# Tuning an antibody Fv against a DUF4258 domain-containing protein

The target is a DUF4258 domain-containing protein from the DPANN group.

Target sequence: MRKRIKYSLHAEKRMIERGISEEQIKQILEGPDFVKSEGSKRRAEKAIDERKIRIVYIEEENYIKIVTVF

Starting Fv, numbered sequentially along each chain: VH: QVQLQESGPELVKPGASVKISCKASGYSSTKAVDSWVKQSNGKSLEWIGIISSLFGTSNYNQKFKGKATLTVDQASSTAYMQLNSLTSEDSAVYYCVRREWNTAVFKYWGQGTTLTVSS VL: DIVLTQSPSSIYASLGERVTLTCKASQDIQGIVNWFQQKPGKSPKTLIYRTSNLEDGVPSRFSGGGSGQDYSLTISSLEFEDIGIYYCLQGFNSPPTFGGGTRLEIK

Predicted starting complex, target first:
């Protein structure tokens, strides 16, 4: 069962600003090109349609929180 | 039910600017976003850009950067699109479309604003 | 930009006939396809989102399907009120893009 995804207000703003869809975020989470742990946070990235999209997220017990997108 | 009311038809001369409004009525999320779509020759459709009423931030189709400027007035639930340096190529019907910020669903369409640019 | 190619460009069909319209994307769009109808002189009306989900108030004779690059809209039994132009729209990648439309007319 897939965990629910929650977005910080900062992540929401960045997604609109950069034209990044929730579906692209899901694609990064499901099959990233690269993942690095940074304390309690993880940084993931994936090239989608010739564009490198990067996220910082926290994986909780019942959900994933997207902290920022760049 | 969200209903979108666009401003009326515009007849303008080349080189002028026009500002089209899109007022929402009914229940609407504060996280709703407005897209703008150009329909040329009664058929060809192009996405112009999107603007968030909550954040005031926008994203444009590269093709329309410099041509279109999107703004919002959250207090009146009204989105605006200004088109600059008008030419006959800008003659079209323009739609506002409202959706939730996090979906790709183009859910509520305005009635359209016909713009005619003639000399 | 993702190109959506709709076919056929026009359909002439009889009342009660089953009609299928297709939309082919230039790349995988992960099922993020909307279909909308534009009747003559009217604004667009969204029928289907995310490949197969009907909007409220859309008659059940409309259905959608497909995956990857290949999507379709089906009208199980054509009615007079179905005359118009049908468009697909992808919202997977920016900018969102539209197909060229399929004109549906009744014999």
């Amino acid at each position: 069962m897939r965990k629910r995804i929650k977005y910080s207000l900062h992540a929401e703003k960045r997604m609109i600003e950069r034209g990044i869809s929730e579906e692209q975020i899901k694609q990064i989470l499901e099959g990233p090109d690269f993942v690095k742990s940074e304390g309690s946070k993880r940084r993931a990235e994936k090239a989608i349609d010739e564009r490198k999209i990067r996220i910082v997220y926290i994986e909780e017990e019942n959900y994933i929180k997207i902290v920022t997108v760049f | 039910q969200v209903q979108l009311q666009e401003s009326g038809p515009e007849l303008v001369k080349p080189g002028a600017s026009v500002k089209i409004s899109c007022k929402a009525s009914g229940y609407s999320s504060t996280k709703a976003v407005d897209s703008w779509v150009k329909q040329s020759n009664g058929k060809s459709l192009e996405w112009i850009g999107i603007i968030s009423s909550l954040f005031g931030t926008s994203n444009y189709n590269q093709k329309f950067k410099g041509k279109a400027t999107l703004t919002v007035d959250q207090a009146s639930s009204t989105a605006y699109m200004q088109l600059n340096s008008l030419t006959s190529e800008d003659s079209a019907v323009y739609y506002c479309v409202r959706r939730e910020w996090n979906t790709a669903v183009f859910k509520y369409w305005g009635q359209g604003t016909t713009l005619t640019v003639s000399s | 930009d993702i190109v959506l190619t709709q076919s056929p460009s026009s359909i002439y069909a009889s009342l009660g006939e089953r009609v299928t319209l297709t939309c082919k994307a230039s790349q995988d769009i992960q099922g993020i396809v909307n279909w909308f109808q534009q009747k003559p002189g009217k604004s667009p009306k969204t029928l289907i989102y995310r490949t197969s989900n009907l909007e409220d108030g859309v008659p059940s004779r409309f259905s959608g399907g497909g995956s990857g690059q290949d999507y379709s809209l089906t009208i199980s039994s054509l009615e007079f009120e179905d005359i118009g132009i049908y468009y697909c729209l992808q919202g997977f990648n920016s900018p969102p893009t539209f197909g060229g439309g399929t004109r549906l007319e009744i014999k």

Every structure and binding outcome here is computed rather than measured.

## Trp101Gly + Phe92Tyr

Q: Would you expect heavy-chain Trp101Gly + light-chain Phe92Tyr to help this binder engage the target?

A: No, they are predicted to hinder engagement, so the start remains the running best. Heavy-chain Trp101 rests against target Tyr7, Glu12 and Met15, and light-chain Phe92 against target Glu23, Gln24 and Ile48. Glycine removes a large packing surface, while tyrosine adds a hydroxyl. The design cannot be placed reliably, leaving the cause uncertain.

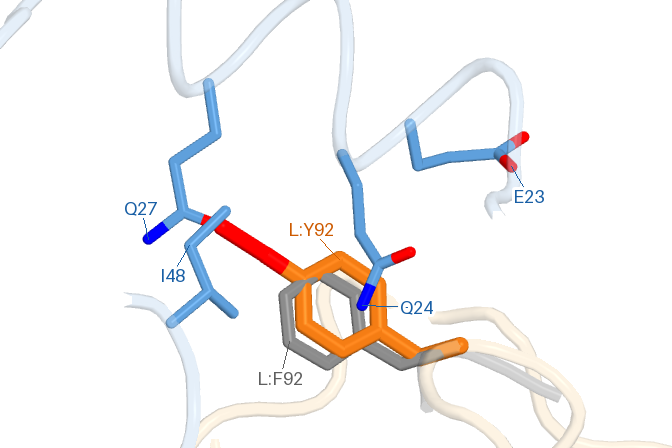
Light-chain Phe92Tyr, old side chain gray and new orange, with target Glu23, Gln24, Gln27 and Ile48 in blue. Here and below, any dashes link polar atoms that lie close in one sampled model; the text goes by what most predictions agree on, which may be fewer bonds.

## Thr57Asn + Asn93Gln

Q: Does heavy-chain Thr57Asn + light-chain Asn93Gln make the binder stickier?

A: No, it is modelled as less sticky and is dropped. Heavy-chain Thr57 touches target Ile16, and light-chain Asn93 hydrogen-bonds to target Gln24 and Asp49. Asparagine may suit isoleucine poorly, and glutamine may overreach, but no dependable structure emerges.

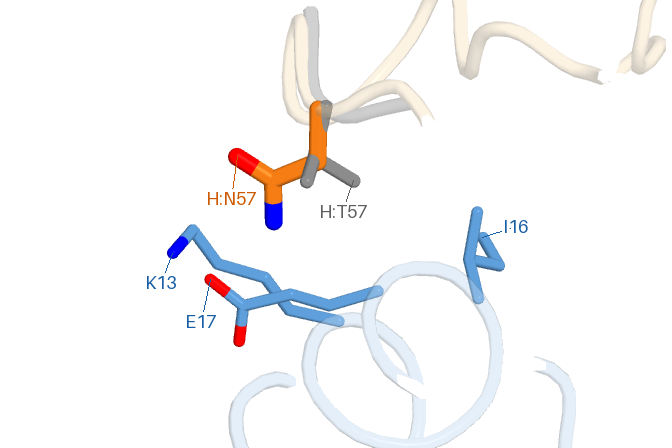
Heavy-chain Thr57Asn overlaid on the earlier pose, with target Lys13, Ile16 and Glu17.

## Thr57Ser + Ser94Ala

Q: Is binding impaired by heavy-chain Thr57Ser + light-chain Ser94Ala?

A: Yes, predicted binding is impaired, and neither swap stays. The first removes a methyl group from a residue touching target Ile16, the second a hydroxyl near target Gly19. The new contacts are unresolved.

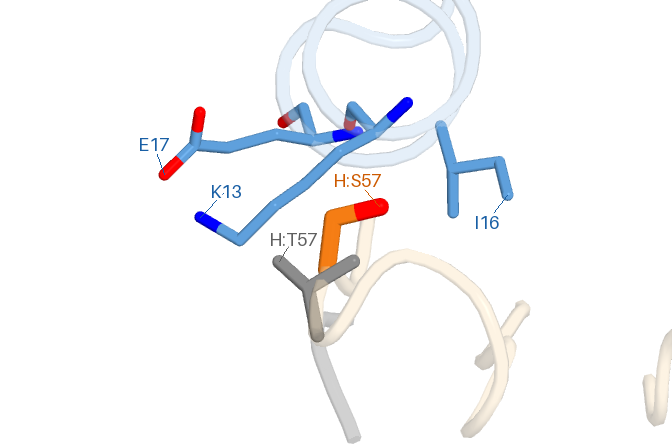
Heavy-chain Thr57Ser overlaid on the earlier pose, with target Lys13, Ile16 and Glu17.

## Ser52Phe + Ile32Lys

Q: Would I regret ordering heavy-chain Ser52Phe + light-chain Ile32Lys?

A: Probably; computed binding worsens, so the start stands. Heavy-chain Ser52 meets target Ile16, and light-chain Ile32 meets target Glu23. A greasy ring and a positive charge look complementary to those partners but may not fit; the design's placement is uncertain.

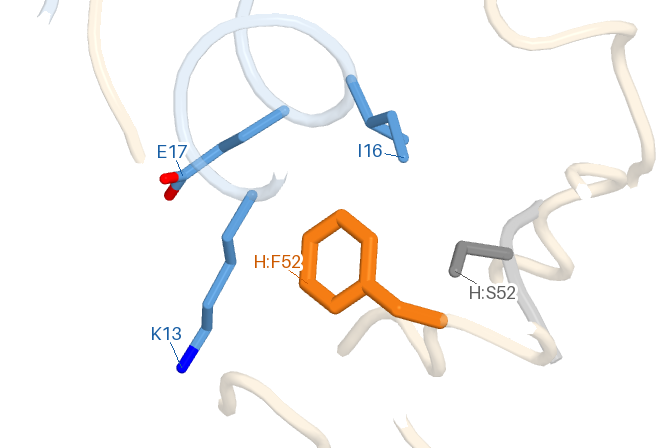
Heavy-chain Ser52Phe with target Lys13, Ile16 and Glu17.

## Ala32Gly + Ser94Gln

Q: Should heavy-chain Ala32Gly + light-chain Ser94Gln help engagement?

A: No, they are expected to hinder it and are discarded. Heavy-chain Ala32 has no stable target contact, while light-chain Ser94 touches target Gly19. Glycine might loosen CDR-H1, though without a reliable structure this is conjecture.

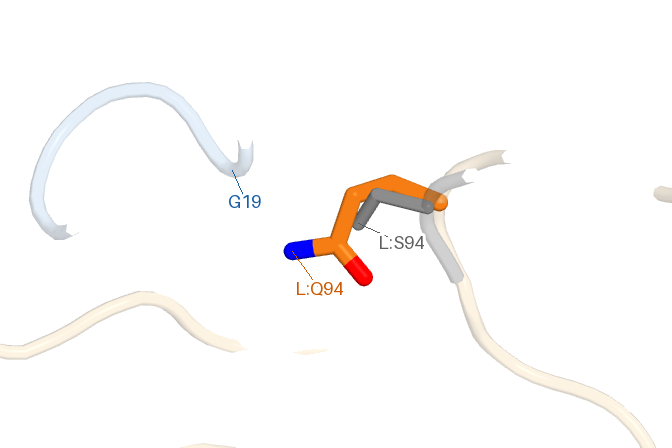
Light-chain Ser94Gln with target Gly19.

## Ser58Leu + Ser94Ile

Q: Does heavy-chain Ser58Leu + light-chain Ser94Ile make the binder stickier?

A: No, it is predicted to be less sticky, and both serines stay. Heavy-chain Ser58 only grazes target Glu17, and light-chain Ser94 lies against target Gly19. Both swaps add hydrophobic bulk, but where it settles is unclear.

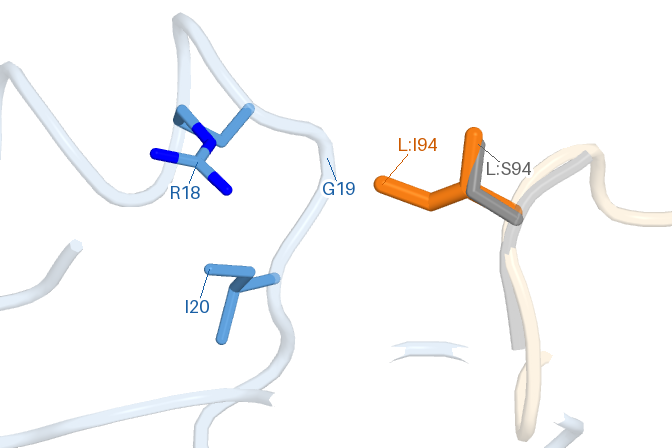
Light-chain Ser94Ile overlaid on the earlier pose, with target Arg18, Gly19 and Ile20.

## Arg50Tyr + Gly91Ala

Q: Is binding impaired by light-chain Arg50Tyr + Gly91Ala?

A: Yes, modelled binding suffers, and the start is retained. Light-chain Arg50 forms a salt bridge with target Glu23, which tyrosine cannot reproduce. Light-chain Gly91 skims target Ser21, where alanine may crowd the loop. No trustworthy structure separates these possibilities.

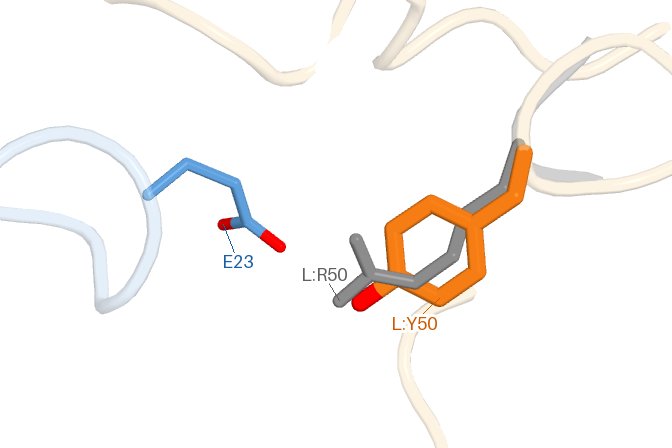
Light-chain Arg50Tyr overlaid on the earlier pose, with target Glu23.

## Phe55Leu + Phe92Tyr

Q: Would I regret ordering heavy-chain Phe55Leu + light-chain Phe92Tyr?

A: Probably; predicted binding worsens, so neither is kept. Heavy-chain Phe55 covers target Leu9, Glu12, Lys13 and Ile16, a helix face that leucine may cover less fully. The light-chain swap adds a hydroxyl to the ring touching target Ile48. Placement is unreliable, and either could be responsible.

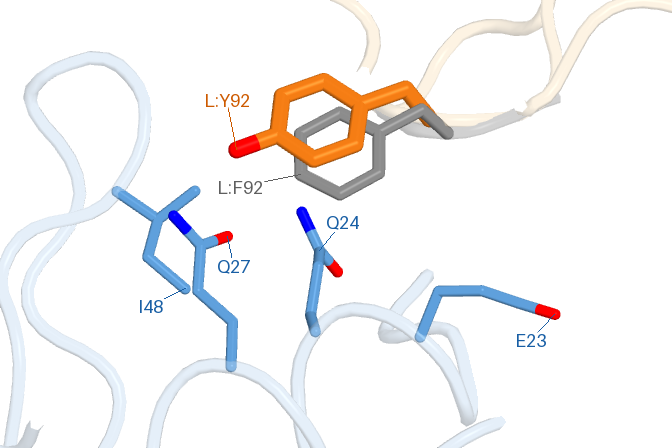
Light-chain Phe92Tyr overlaid on the earlier pose, with target Glu23, Gln24, Gln27 and Ile48.

## Thr57Val + Asn93Ser

Q: Would you expect heavy-chain Thr57Val + light-chain Asn93Ser to help engagement?

A: Yes, they are predicted to help, and this becomes the running best. Heavy-chain Val57 extends threonine's contact with target Ile16 to Lys13 and Glu17. Trading a hydroxyl for a methyl plausibly suits the isoleucine and its neighbors' carbon stems. Light-chain Ser93 keeps the hydrogen bond to target Asp49 but loses that to Gln24, and heavy-chain Trp101 leaves target Tyr7. Neither swap can be credited alone.

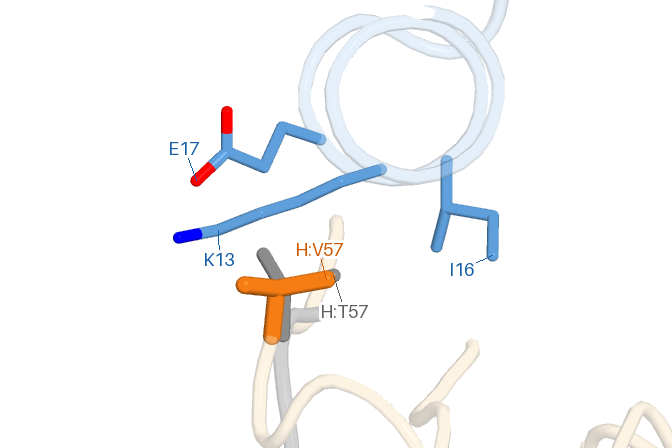
Heavy-chain Thr57Val with target Lys13, Ile16 and Glu17.

## Ser58Thr + Thr103Asp

Q: Does heavy-chain Ser58Thr + Thr103Asp make the binder stickier?

A: Yes, it is modelled as stickier, and both carry forward. Heavy-chain position 58 still only grazes target Glu17, and 103 still lacks a stable contact. The effect may be indirect, through CDR-H3 shape: heavy-chain Trp101 regains target Tyr7, and heavy-chain Asn102 gains a hydrogen bond to target Glu22.

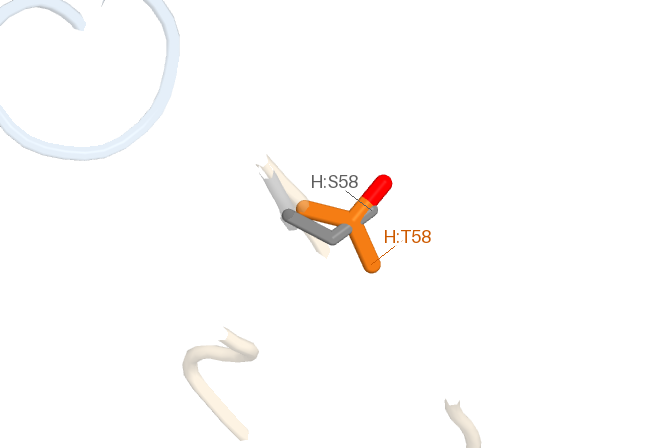
Heavy-chain Ser58Thr, with no target residue close enough to draw.

## Trp101Phe + Gly91Asp

Q: Is binding impaired by heavy-chain Trp101Phe + light-chain Gly91Asp?

A: Yes, predicted binding is severely impaired, and both are dropped. The smaller ring keeps target Glu12, Met15 and Ile16 but loses Tyr7. Light-chain Asp91, like glycine, merely brushes target Ser21, so its charge may go uncompensated. The hydrogen bond to target Glu22 also disappears, and light-chain Arg50 now lies near the similarly charged target Lys26.

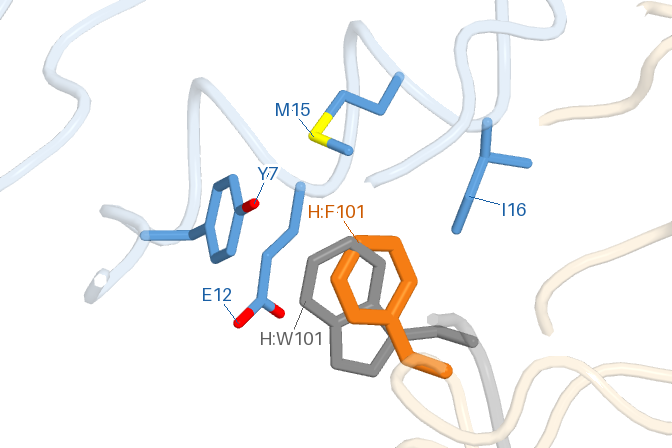
Heavy-chain Trp101Phe with target Tyr7, Glu12, Met15 and Ile16.

## Lys31Arg + Ser94Tyr

Q: Would I regret ordering heavy-chain Lys31Arg + light-chain Ser94Tyr?

A: No, computed binding improves, giving a new running best. Heavy-chain Arg31 preserves lysine's salt bridge to target Glu12, though not its packing. Light-chain Tyr94 reaches target Ile20 as well as Gly19, perhaps because a flat ring lies well along this loop. Heavy-chain Asn59 gains a hydrogen bond to the backbone of target Ile16, while heavy-chain Phe55 and Trp101 lose their packing against that residue.

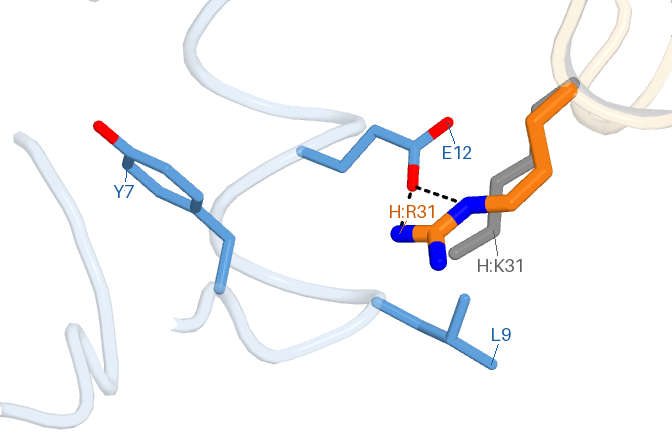
Heavy-chain Lys31Arg with target Tyr7, Leu9 and Glu12.

## Gln27Lys + Gln30Ser

Q: Should light-chain Gln27Lys + Gln30Ser help engagement?

A: Yes, they are expected to help, and both join the running best. Light-chain Lys27 replaces a hydrogen bond to target Asp49 with packing and a salt bridge. Light-chain Ser30 still touches target Glu23 and hydrogen-bonds to target Gln27, where glutamine only packed. The backbone of light-chain Phe92 also gains a hydrogen bond to target Gln24. Better polar pairing probably contributes.

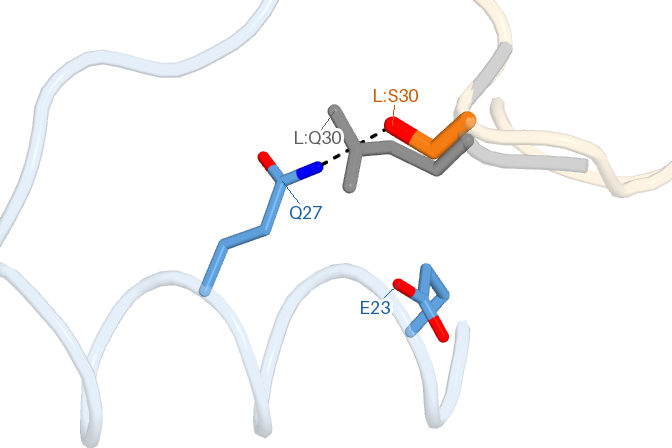
Light-chain Gln30Ser with target Glu23 and Gln27.

## Ile32Tyr + Gly91Tyr

Q: Does light-chain Ile32Tyr + Gly91Tyr make the binder stickier?

A: No, it is predicted to be less sticky and is set aside. Light-chain Tyr32 keeps isoleucine's contact with target Glu23, and light-chain Tyr91 joins it, whereas glycine only skimmed target Ser21. Despite new hydrogen bonds elsewhere, light-chain Lys27 and Ser30 lose their packing against target Asp49 and Glu23, respectively. The rings may crowd CDR-L1.

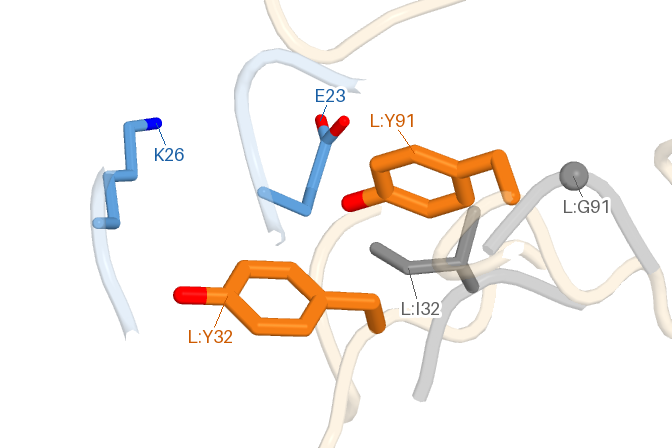
Light-chain Ile32Tyr + Gly91Tyr with target Glu23 and Lys26.

## Phe55Ile + Gly91Tyr

Q: Is binding impaired by heavy-chain Phe55Ile + light-chain Gly91Tyr?

A: Yes, modelled binding weakens, and the running best stands. Heavy-chain Ile55 keeps target Glu12 and Lys13 but loses Leu9, which heavy-chain Arg31 and Leu54 pick up. Light-chain Tyr91 hardly reaches target Ser21. Light-chain Lys27 loses its salt bridge and packing with target Asp49, and light-chain Ser30 leaves target Glu23, again suggesting a disturbed CDR-L1.

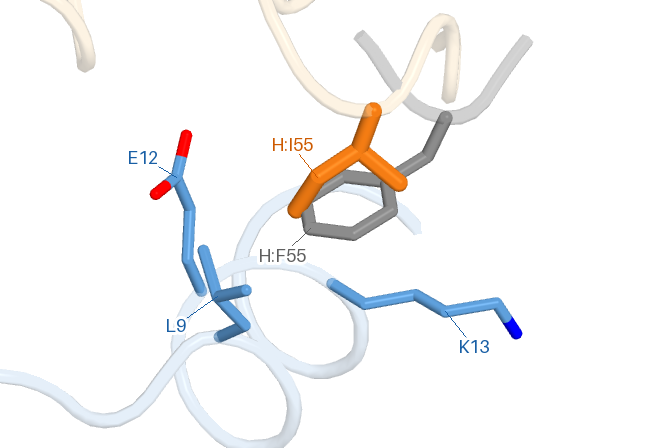
Heavy-chain Phe55Ile with target Leu9, Glu12 and Lys13.

## Ile32Tyr + Tyr94Gln

Q: Would I regret ordering light-chain Ile32Tyr + Tyr94Gln?

A: Probably; predicted binding is far worse, and neither stays. Light-chain position 32 still meets target Glu23, but light-chain Gln94 holds only target Gly19, losing Ile20. Heavy-chain Asn59 also loses its hydrogen bond to target Ile16. Both lost contacts arrived alongside light-chain Tyr94, suggesting that its ring matters, although no design isolates it.

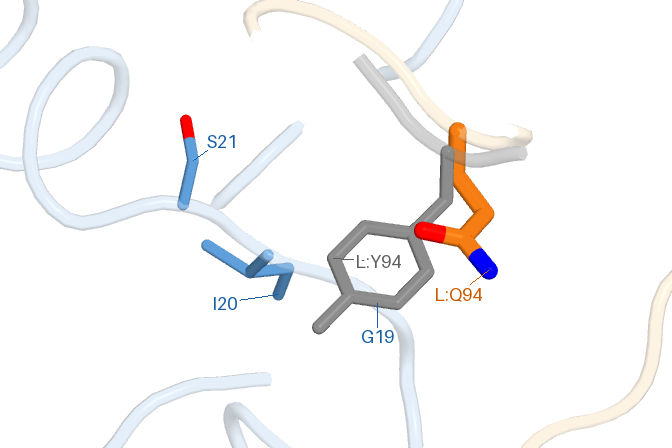
Light-chain Tyr94Gln with target Gly19, Ile20 and Ser21.

## What this target wants

The best design combines heavy-chain Lys31Arg + Thr57Val + Ser58Thr + Thr103Asp with light-chain Gln27Lys + Gln30Ser + Asn93Ser + Ser94Tyr. It is predicted to bind far better than the start, with a confidently modelled interface.

Final sequence: VH: QVQLQESGPELVKPGASVKISCKASGYSSTRAVDSWVKQSNGKSLEWIGIISSLFGVTNYNQKFKGKATLTVDQASSTAYMQLNSLTSEDSAVYYCVRREWNDAVFKYWGQGTTLTVSS VL: DIVLTQSPSSIYASLGERVTLTCKASKDISGIVNWFQQKPGKSPKTLIYRTSNLEDGVPSRFSGGGSGQDYSLTISSLEFEDIGIYYCLQGFSYPPTFGGGTRLEIK

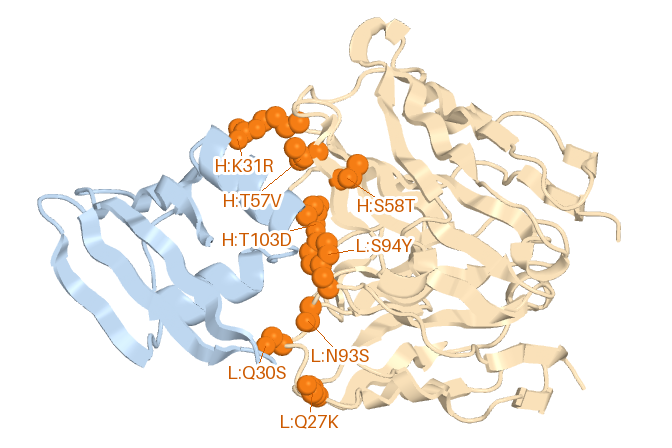
The final complex, target pale blue and binder pale orange, with side chains that differ from the start as orange spheres.

Because the swaps come in pairs, preferences at single positions are inferences. Across target Tyr7 to Glu17, the predictions favor aromatic heavy-chain Phe55 and Trp101, with small, hydrophobic Val57. Heavy-chain Arg31 supplies a positive charge for target Glu12, and heavy-chain Asn59 an amide for the target backbone.

On the light chain, they favor aromatic Tyr94 along target Gly19 and Ile20, and Phe92 against target Glu23, Gln24, Gln27 and Ile48. Small, polar light-chain Ser30 and Ser93 suit target Gln27 and Asp49, respectively, and positive light-chain Lys27 pairs with that aspartate.

The predictions disfavor designs that shrink the two heavy-chain rings, enlarge light-chain Gly91, add a hydroxyl to light-chain Phe92, or replace light-chain Ile32 with lysine or tyrosine.